A tryptophan on one of the target's strands marks this binding site, with a short helix and several acidic side chains nearby. The target is a DUF1801 domain-containing protein from Macrococcus, possibly just one domain of it, and the binder is an antibody Fv. Every structure and binding outcome here is computed, and nothing has been measured.

Target: MNQETVYMDEFVSKLCDDKRTQFQQLYQLFKETSGYEGVLWGPSMVGFGEYHYEIDEKFEGDAPLVAFAIKKNKISLYLAPDNDERDVLLKSLGKHTVGKTCVYINQIEDIDTEVLKALIKSTMQYLKKKYQKT

Starting design: VH: QVQLQQSGAELVKPGASVKLSCTPSGFTKSNGRIQWVKQRPEQGLEWIGRIAPKKGRTKYDPKFQGKATITADTSSNTAYLQLSSLTSEDTAVYYCASPHEQLKPSGGFAYWGQGTTVTVSS VL: DIEMTQSPSSLGVSVGEKVTMSCKSSQNPPSFLDINKTYAWYQQKPGQSPKLLIYWASYRLSGVPDRFTGTGSGTDFTLTISSVKAEDLAVYYCQQQIGVRLTFGAGTKLELK

Backbone model:
């Protein structure tokens, strides 16, 4: 049994039908736009790509270039918040809210998926430029 | 079956150095990070540091900088822990451990070696 | 530095009792990505290597009995054993990992009354 597919398959199997449909649509959109397969980064976060970061010389680790998480009542989009282009693109995204680290949407139907693709590309380009080592 | 095989027990004199080994087998990829953990007799677990085998990046708990040196042999995927300037406080069991390859970030150490006892006595 | 406060240091129990132990992290790091903070629980019996029980705060590793439950978020985490069995007598360690750095708690020894 392939351990990589077991964790992702198990996570997907526990989603209710409407969330599973949202998951499949987001997964395909992120995969096609980023060019990476999705990998679980924690309990519910599906990440695409990887970079190595160092923050304030004490915090060092790895992170996905872009990611999403299906939550009980929201979808979290992980799109680097310090990317200035993000705020410009978000104005055209559709219904969303912004937290400290994430962009939140209720469902994929509430947003313009071409703008989400642009956000993904912009985030990846920003992080690759900022963290050239990965 | 995934295993981490550690080298045998060491009896060493104060001031000497020792080099311990940890050889993984049964992993589908050799990209796992090898962690080193110290446990003194009747004491808790202390993280020493880790090495990422492909790029060789190391990270140490500040408590062990200058004491521990972690290296790896990319051809055998064996990781090493060298301890220098040994004192009685270095008497402990030393474990190597590894997270599951599919968990990012690390979900914890799914695999542990059997431990290597180092005894420092004069 | 990360400090983990684990309590209690030891706990006397009877078979069949419910047991709860806790860990609290001193770290309040800036958090761009909360995924960089993970928590685990380990069991160690005398003369044995530690065994991972719980990862990502609340997920049981395959083969771990249902009586073990991890909960918590932020800086406060607990491990609960719903009905202790004799085979559960061990020392339990929590672990926090932030990025590449991690710290173990001091341990909670579970022993018979």
């Amino acid at each position: 049994m392939n351990q990589e597919t077991v964790y992702m398959d198990e996570f997907v199997s526990k989603l209710c039908d409407d969330k599973r449909t949202q998951f499949q649509q987001l997964y395909q959109l992120f995969k096609e736009t980023s060019g990476y397969e999705g990998v679980l980064w924690g309990p519910s976060m599906v990440g695409f790509g990887e970079y190595h970061y160092e923050i304030d010389e004490k915090f060092e680790g790895d992170a996905p270039l872009v990611a999403f998480a299906i939550k009980k009542n929201k979808i979290s989009l992980y799109l680097a918040p310090d990317n200035d282009e993000r705020d410009v693109l978000l104005k055209s995204l559709g219904k969303h809210t912004v937290g400290k680290t994430c962009v939140y949407i209720n469902q994929i139907e509430d947003i313009d998926t071409e703008v989400l693709k642009a956000l993904i590309k912009s985030t990846m380009q920003y992080l690759k430029k900022k963290y050239q080592k990965t | 079956q995934v295993q981490l095989q550690q080298s045998g027990a060491e009896l060493v004199k104060p001031g000497a150095s020792v080099k311990l080994s940890c050889t993984p087998s049964g992993f589908t990829k050799s990209n796992g990070r090898i962690q080193w953990v110290k446990q003194r007799p009747e004491q808790g677990l202390e993280w020493i540091g880790r090495i990422a085998p492909k790029k060789g990046r190391t990270k140490y708990d500040p408590k062990f900088q200058g004491k521990a040196t972690i290296t790896a042999d990319t051809s055998s995927n064996t990781a090493y822990l060298q301890l220098s300037s040994l004192t009685s406080e270095d008497t402990a069991v030393y474990y190597c451990a590894s997270p599951h390859e599919q968990l990012k970030p690390s979900g914890g150490f799914a695999y542990w070696g059997q431990g290597t006892t180092v005894t420092v006595s004069s | 530095d990360i400090e983990m406060t684990q309590s209690p240091s030891s706990l006397g129990v009877s078979v069949g009792e419910k047991v709860t132990m806790s860990c609290k992290s001193s770290q309040n790091p800036p958090s761009f990505l909360d995924i960089n903070k993970t928590y685990a629980w380990y069991q160690q019996k005398p003369g044995q290597s530690p065994k991972l029980l719980i990862y990502w705060a609340s997920y049981r590793l395959s083969g771990v009995p249902d009586r073990f439950t991890g909960t918590g978020s932020g800086t406060d985490f607990t491990l609960t054993i719903s009905s202790v069995k004799a085979e559960d007598l061990a020392v339990y360690y929590c672990q926090q990992q932030i990025g590449v750095r991690l710290t173990f708690g001091a341990g909670t020894k579970l022993e018979l009354k």

Heavy-chain residues carry the prefix H:, light-chain residues L:, and target residues none. Numbering runs sequentially along each chain rather than following an antibody scheme.

At the start, CDR-H3 lies against Trp41 and the helical Tyr7, CDR-L2 covers Gly42 and Pro43, and H:Arg33, H:Lys59 and H:Lys104 form salt bridges with Asp62, Glu60 and Glu50, respectively. Each trial mutates the baseline, the best design so far, which changes only when a variant beats it.

What is your call on L:D34G: keep, cut, or indifferent?

Result: Keep; predicted binding improves, and this becomes the baseline. Neither residue holds a lasting target contact from this CDR-L1 position. Nearby, L:Phe32 gains contact with Tyr53 as L:Asn36 loses its hydrogen bond to it, and H:Arg33 gains a salt bridge to Glu50. Glycine may let the loop settle differently, or shedding a negative charge may suit this acidic site.

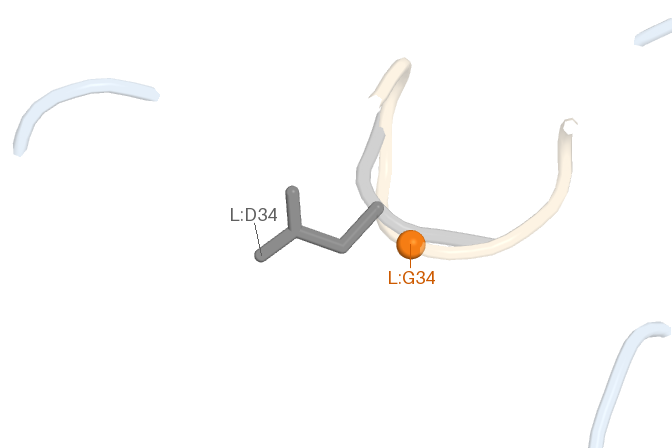
L:D34G has no target residue near enough to draw; in the close-ups, old side chains are gray, new ones orange and target residues blue. Each close-up shows one of several predicted models, with close polar atoms joined by dashes; only those that persist from model to model count as bonds in the text.

How does L:W56S compare with the baseline?

Result: It probably underperforms. The CDR-L2 tryptophan lies across Leu40, Gly42 and Pro43, while serine only grazes Gly42. A broad ring can cover the exposed backbone at a glycine and rest against a proline, and serine is likely too small to do either well.

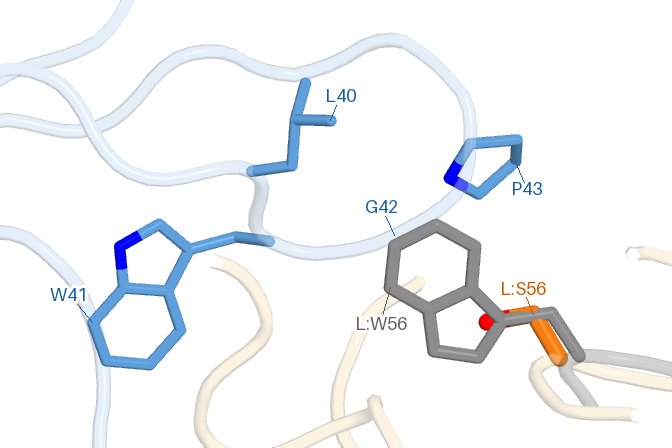
L:W56S beside Leu40, Trp41, Gly42 and Pro43.

Is the H:K54G + H:R57Y variant a stronger binder than the baseline?

Result: No, it is predicted to be equivalent, so the baseline stays. In CDR-H2, position 54 has no persistent contact either way, and tyrosine gives up the contact H:Arg57 makes with His52. That contact appears dispensable.

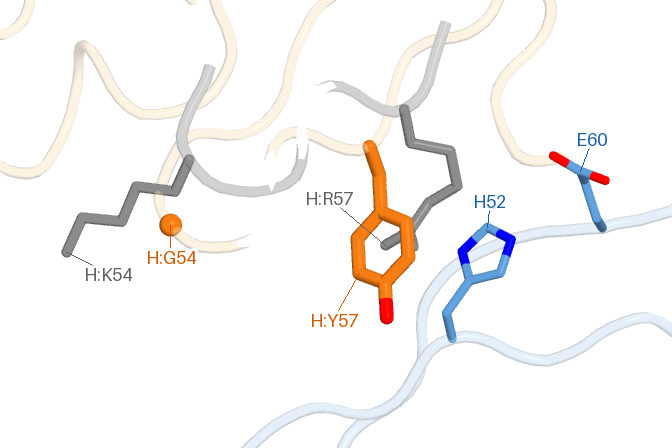
H:K54G + H:R57Y with His52 and Glu60.

Is L:Y55W + L:W56D bad news for binding?

Result: No, the prediction is neither good nor bad. Aspartate at 56 keeps only a faint touch on Pro43. Next door, framework position 55 trades tyrosine's contact with Tyr7 for tryptophan's contact with Gly42 and Pro43. The new ring may stand in for the lost one, though CDR-H3 also gains hydrogen bonds to the backbone of Met8 and Trp41.

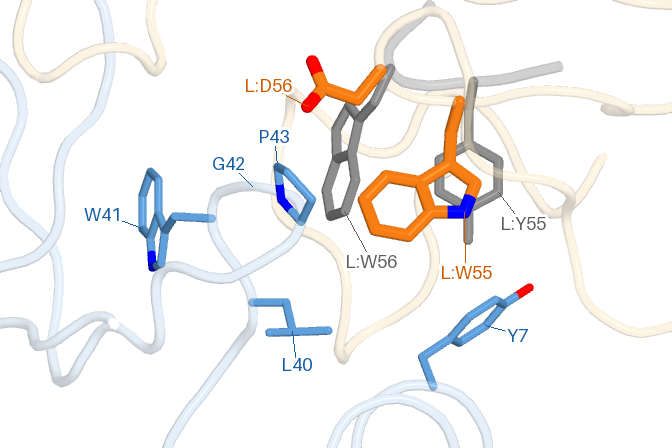
L:Y55W + L:W56D with Tyr7, Leu40, Trp41, Gly42 and Pro43.

Does the binder bind better with H:H100Y + L:I35L?

Result: No, about the same in the model. Leucine keeps isoleucine's hydrophobic contacts with Trp41, Met45 and Ala63. In CDR-H3, histidine touches Gln3, Glu4 and Tyr7 and hydrogen-bonds to the Glu4 backbone, whereas tyrosine retains only Gln3. The binder repositions, losing H:Arg33's salt bridges while CDR-L1 reaches Lys58 and Phe59, so gains may offset losses.

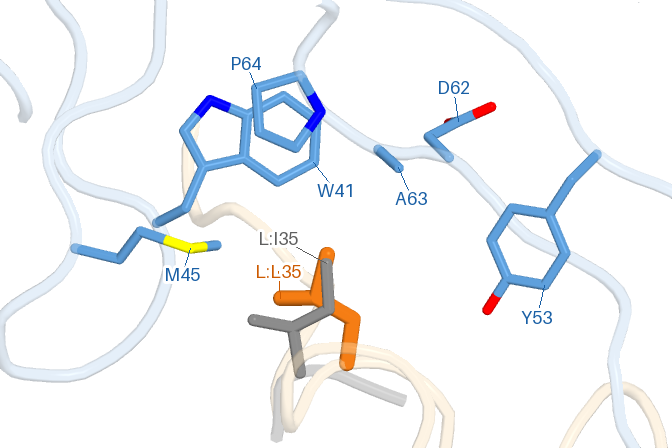
L:I35L among Trp41, Met45, Tyr53, Ala63 and Pro64.

Where does H:Q102K stand relative to the baseline?

Result: Level with it, by prediction. In this baseline the CDR-H3 glutamine merely rests against Glu4. Lysine loses that contact and forms no salt bridge in its place, a reminder that a nearby opposite charge does not guarantee pairing.

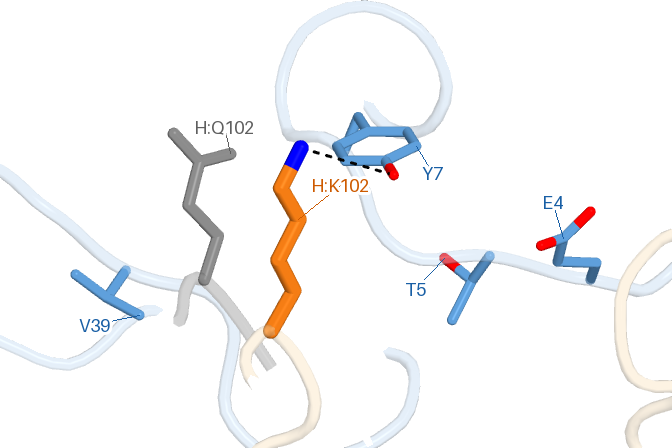
H:Q102K near Glu4, Thr5, Tyr7 and Val39.

Keep, cut, or indifferent: what would you say to L:F32Y + L:L33S?

Result: Cut; predicted binding worsens. In CDR-L1, phenylalanine sits against the rings of Tyr53 and Phe59, while tyrosine meets Ile55 instead. Serine still touches Tyr78 but offers less nonpolar surface than leucine. Both mutations add polarity against aromatic residues, and either could be responsible.

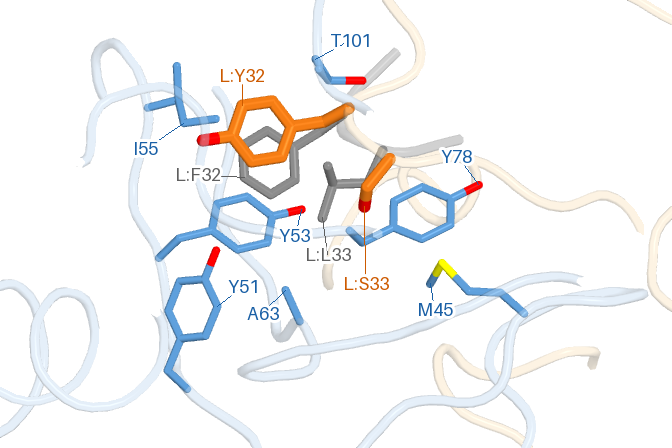
L:F32Y + L:L33S with Tyr53, Ile55 and Tyr78.

How does H:K104V + L:L61N fare against the baseline?

Result: It probably outperforms it, and both mutations carry forward. The CDR-H3 lysine contacts Val39 and Trp41, makes backbone hydrogen bonds with Leu40 and Trp41, and pairs with Glu50; valine only brushes these residues. In CDR-L2, asparagine replaces leucine's nonpolar contact with Tyr7 with a hydrogen bond. H:His100 now bonds to the backbone of Gln3, and H:Gln102 to that of Met8. A closer fit around the helix may outweigh the lost salt bridge, but neither mutation can be credited alone.

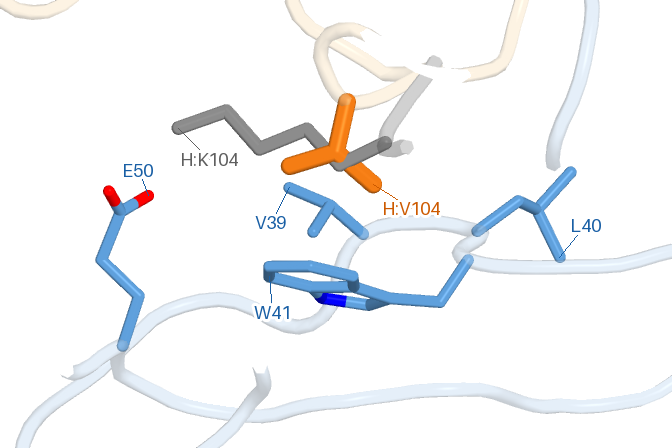
H:K104V with Val39, Leu40, Trp41 and Glu50.

Does H:Q102L + H:L103P make a stronger binder?

Result: No, it is predicted to be far weaker. H:Gln102 now hydrogen-bonds through its side chain to the backbone of Val6, Tyr7 and Met8, and through its own backbone to Leu40. Leucine keeps none of these bonds, touching just Glu4 and Tyr7. Proline at 103 preserves contact with Tyr7 and Leu40 but restricts the loop's backbone. The binder sits differently and H:Arg50 loses its salt bridge to Asp62. The missing amide is a plausible cause, with proline possibly adding to the cost.

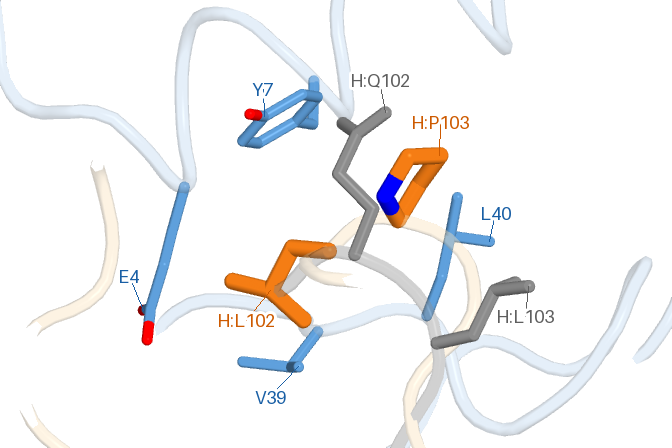
H:Q102L + H:L103P with Glu4, Tyr7, Val39 and Leu40, the old binder overlaid on the new pose.

Would H:R33N + H:V104R be bad news for binding?

Result: Yes, the model says it is. H:Arg33 in CDR-H1 bridges Glu50 and Asp62, and the short, neutral asparagine engages neither. Arginine at 104 picks up Glu50, contacts Val39 and Trp41, and makes a backbone bond with Leu40, while H:Gln102 loses its bond to Val6. The new charge apparently cannot replace the old one, or the long side chain itself unsettles CDR-H3.

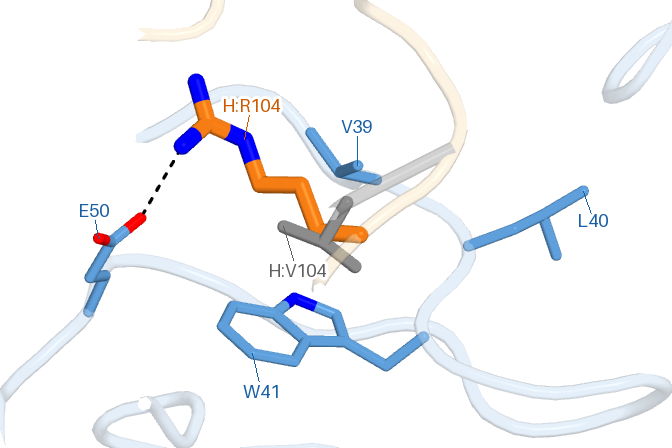
H:V104R with Val39, Leu40, Trp41 and Glu50.

Is binding better with H:S106E?

Result: No, it is expected to be worse. Serine and glutamate alike only skim Trp41 from CDR-H3, and L:Val100 loses contact with Gly61. These contacts explain little, although a carboxylate near Asp62 could be repelled.

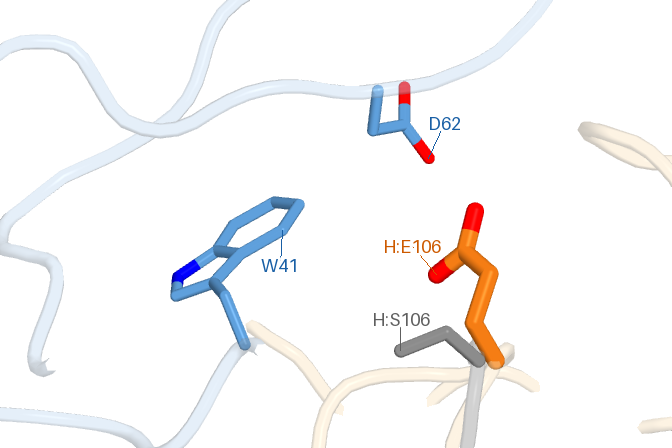
H:S106E near Trp41 and Asp62.

Where would you place H:K29Y + L:Y55W relative to the baseline?

Result: The prediction puts it level. H:Lys29 in CDR-H1 hardly reaches Glu37, and tyrosine finds no regular partner. Tryptophan at L:55 keeps Tyr7 and adds Gly42 and Pro43, but H:Gln102 loses its hold on Val6 and some contact with Met8. With L:Trp56 present, another large ring may have little to add.

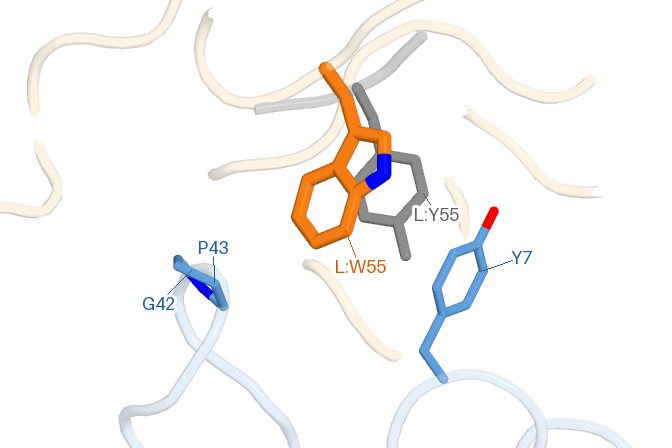
L:Y55W with Tyr7, Gly42 and Pro43.

What is your verdict on L:W56A: keep, cut, or indifferent?

Result: Cut; computed binding worsens. Tryptophan's coverage of Leu40, Gly42 and Pro43 shrinks to a glancing contact with Pro43. Alanine and serine fare alike, which points to lost surface more than polarity. Aspartate is tolerated here in a variant where a neighbouring tryptophan covers Gly42 and Pro43.

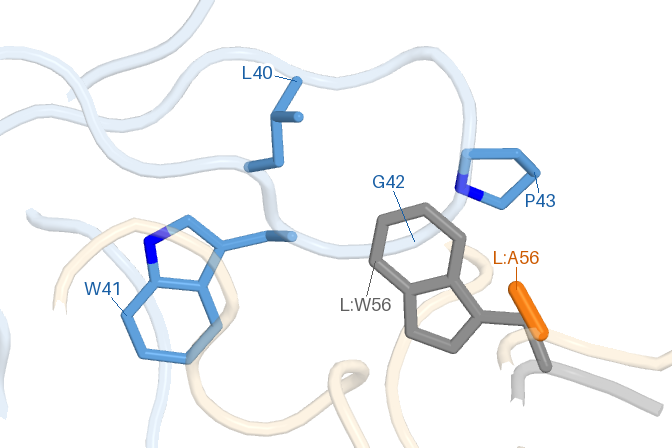
L:W56A beside Leu40, Trp41, Gly42 and Pro43.

How does H:V104P + H:P105N measure up to the baseline?

Result: It probably outperforms it and becomes the new baseline. Proline at 104 settles against Val39 and Trp41, which valine only brushes. Asparagine at 105 lies against Trp41, whereas the old proline just grazes Asp62. Moving the rigid ring back one position may shape CDR-H3 to fit Trp41, though the two contributions cannot be separated.

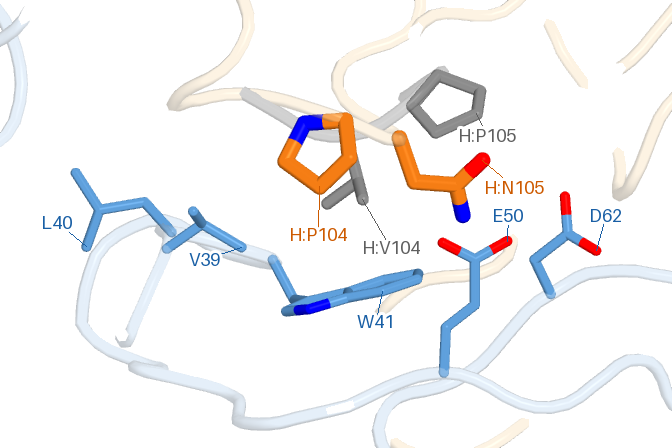
H:V104P + H:P105N with Val39, Leu40, Trp41, Glu50 and Asp62.

Is H:A110V + L:V100Y stronger than the baseline?

Result: No, the two are modelled as equivalent. Alanine and valine at H:110 both sit at the fringe of Tyr7. In CDR-L3, tyrosine still touches Glu60 but loses valine's backbone hydrogen bond to it and the contact with Gly61. The extra bulk brings no evident benefit.

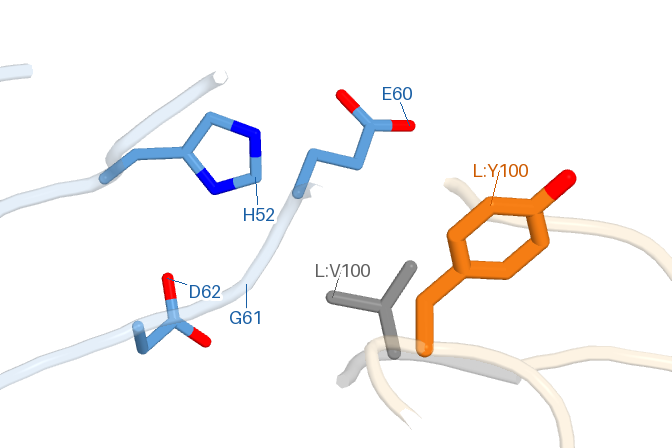
L:V100Y with His52, Glu60, Gly61 and Asp62.

Is H:T28D + L:Y59M bad news for the binder?

Result: No, it is predicted to be neither good nor bad. Aspartate in CDR-H1 loses threonine's contact with the acidic Glu4. Methionine in CDR-L2 leaves Pro43, where tyrosine rests, and only just reaches Lys14. Both old contacts seem peripheral, and L:Trp56 gaining Trp41 may compensate.

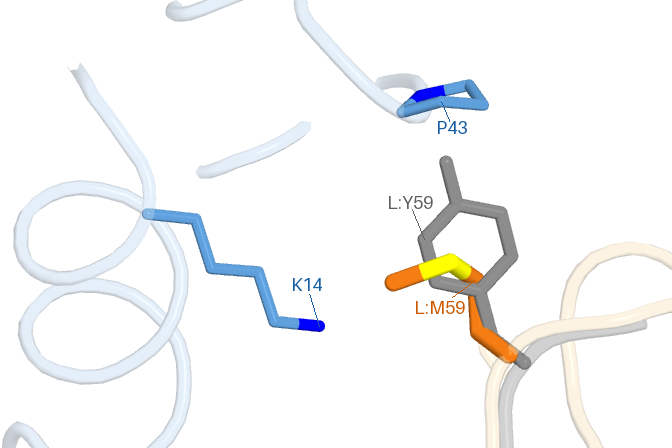
L:Y59M with Lys14 and Pro43.

Does the binder hold the target better with H:Q102V?

Result: No, worse according to the prediction. Valine touches Glu4 and Tyr7 and bonds to Glu4 through its backbone, but glutamine's hydrogen bonds to Val6, Tyr7, Met8 and Leu40 disappear. H:Glu101 also comes close to the like-charged Glu4. This lone mutation suggests that the amide matters once it engages the helix backbone; lysine is tolerated in an earlier baseline where it does not.

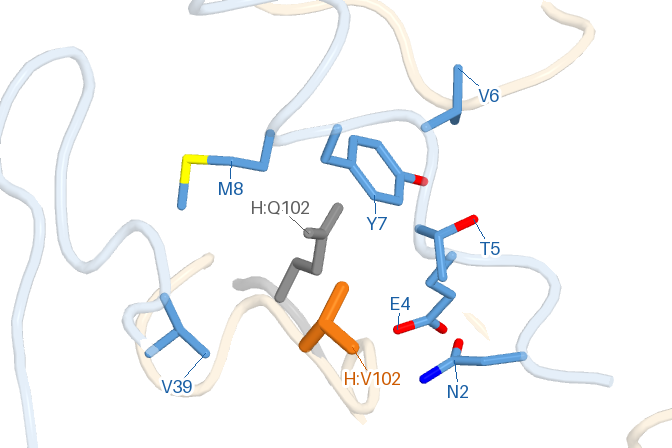
H:Q102V among Glu4, Thr5, Val6, Tyr7, Met8 and Val39.

The best design overall comes from the H:V104P + H:P105N trial. Relative to the start it carries H:K104P + H:P105N + L:D34G + L:L61N, and it is predicted to bind far better, with a confidently modelled interface.

Final design: VH: QVQLQQSGAELVKPGASVKLSCTPSGFTKSNGRIQWVKQRPEQGLEWIGRIAPKKGRTKYDPKFQGKATITADTSSNTAYLQLSSLTSEDTAVYYCASPHEQLPNSGGFAYWGQGTTVTVSS VL: DIEMTQSPSSLGVSVGEKVTMSCKSSQNPPSFLGINKTYAWYQQKPGQSPKLLIYWASYRNSGVPDRFTGTGSGTDFTLTISSVKAEDLAVYYCQQQIGVRLTFGAGTKLELK

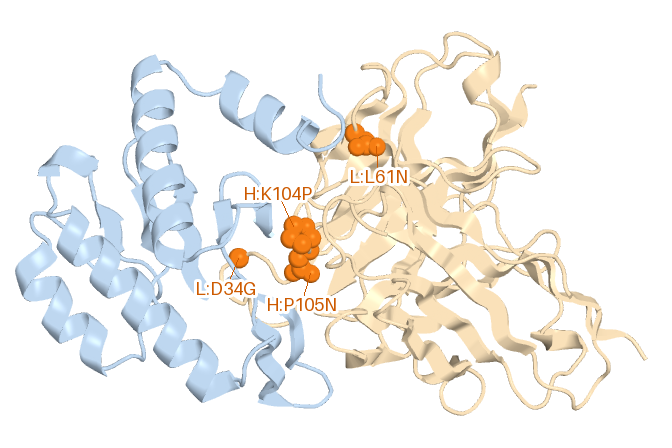
The whole final complex, with the target pale blue, the binder pale orange and side chains that differ from the start as orange spheres.

The predictions favor a binder that engages both the helix around Tyr7 and the strand around Trp41. At the helix, they favor glutamine at H:102 to bond with the backbone, supported by H:His100, H:Leu103 and a hydrogen-bonding asparagine at L:61. At the strand, they favor proline and asparagine at H:104 and H:105, tested as a pair, and a large aromatic ring over Gly42 and Pro43, supplied by L:Trp56. The best-ranked design also keeps arginine at H:33 for Glu50 and Asp62, nonpolar side chains at L:32, L:33 and L:35, and glycine at L:34.

The changes to avoid, as modelled, are an aliphatic residue at H:102, a small one at L:56 with no neighbouring ring to take over, glutamate at H:106, added polarity at L:32 and L:33 together, and moving the arginine from H:33 to H:104.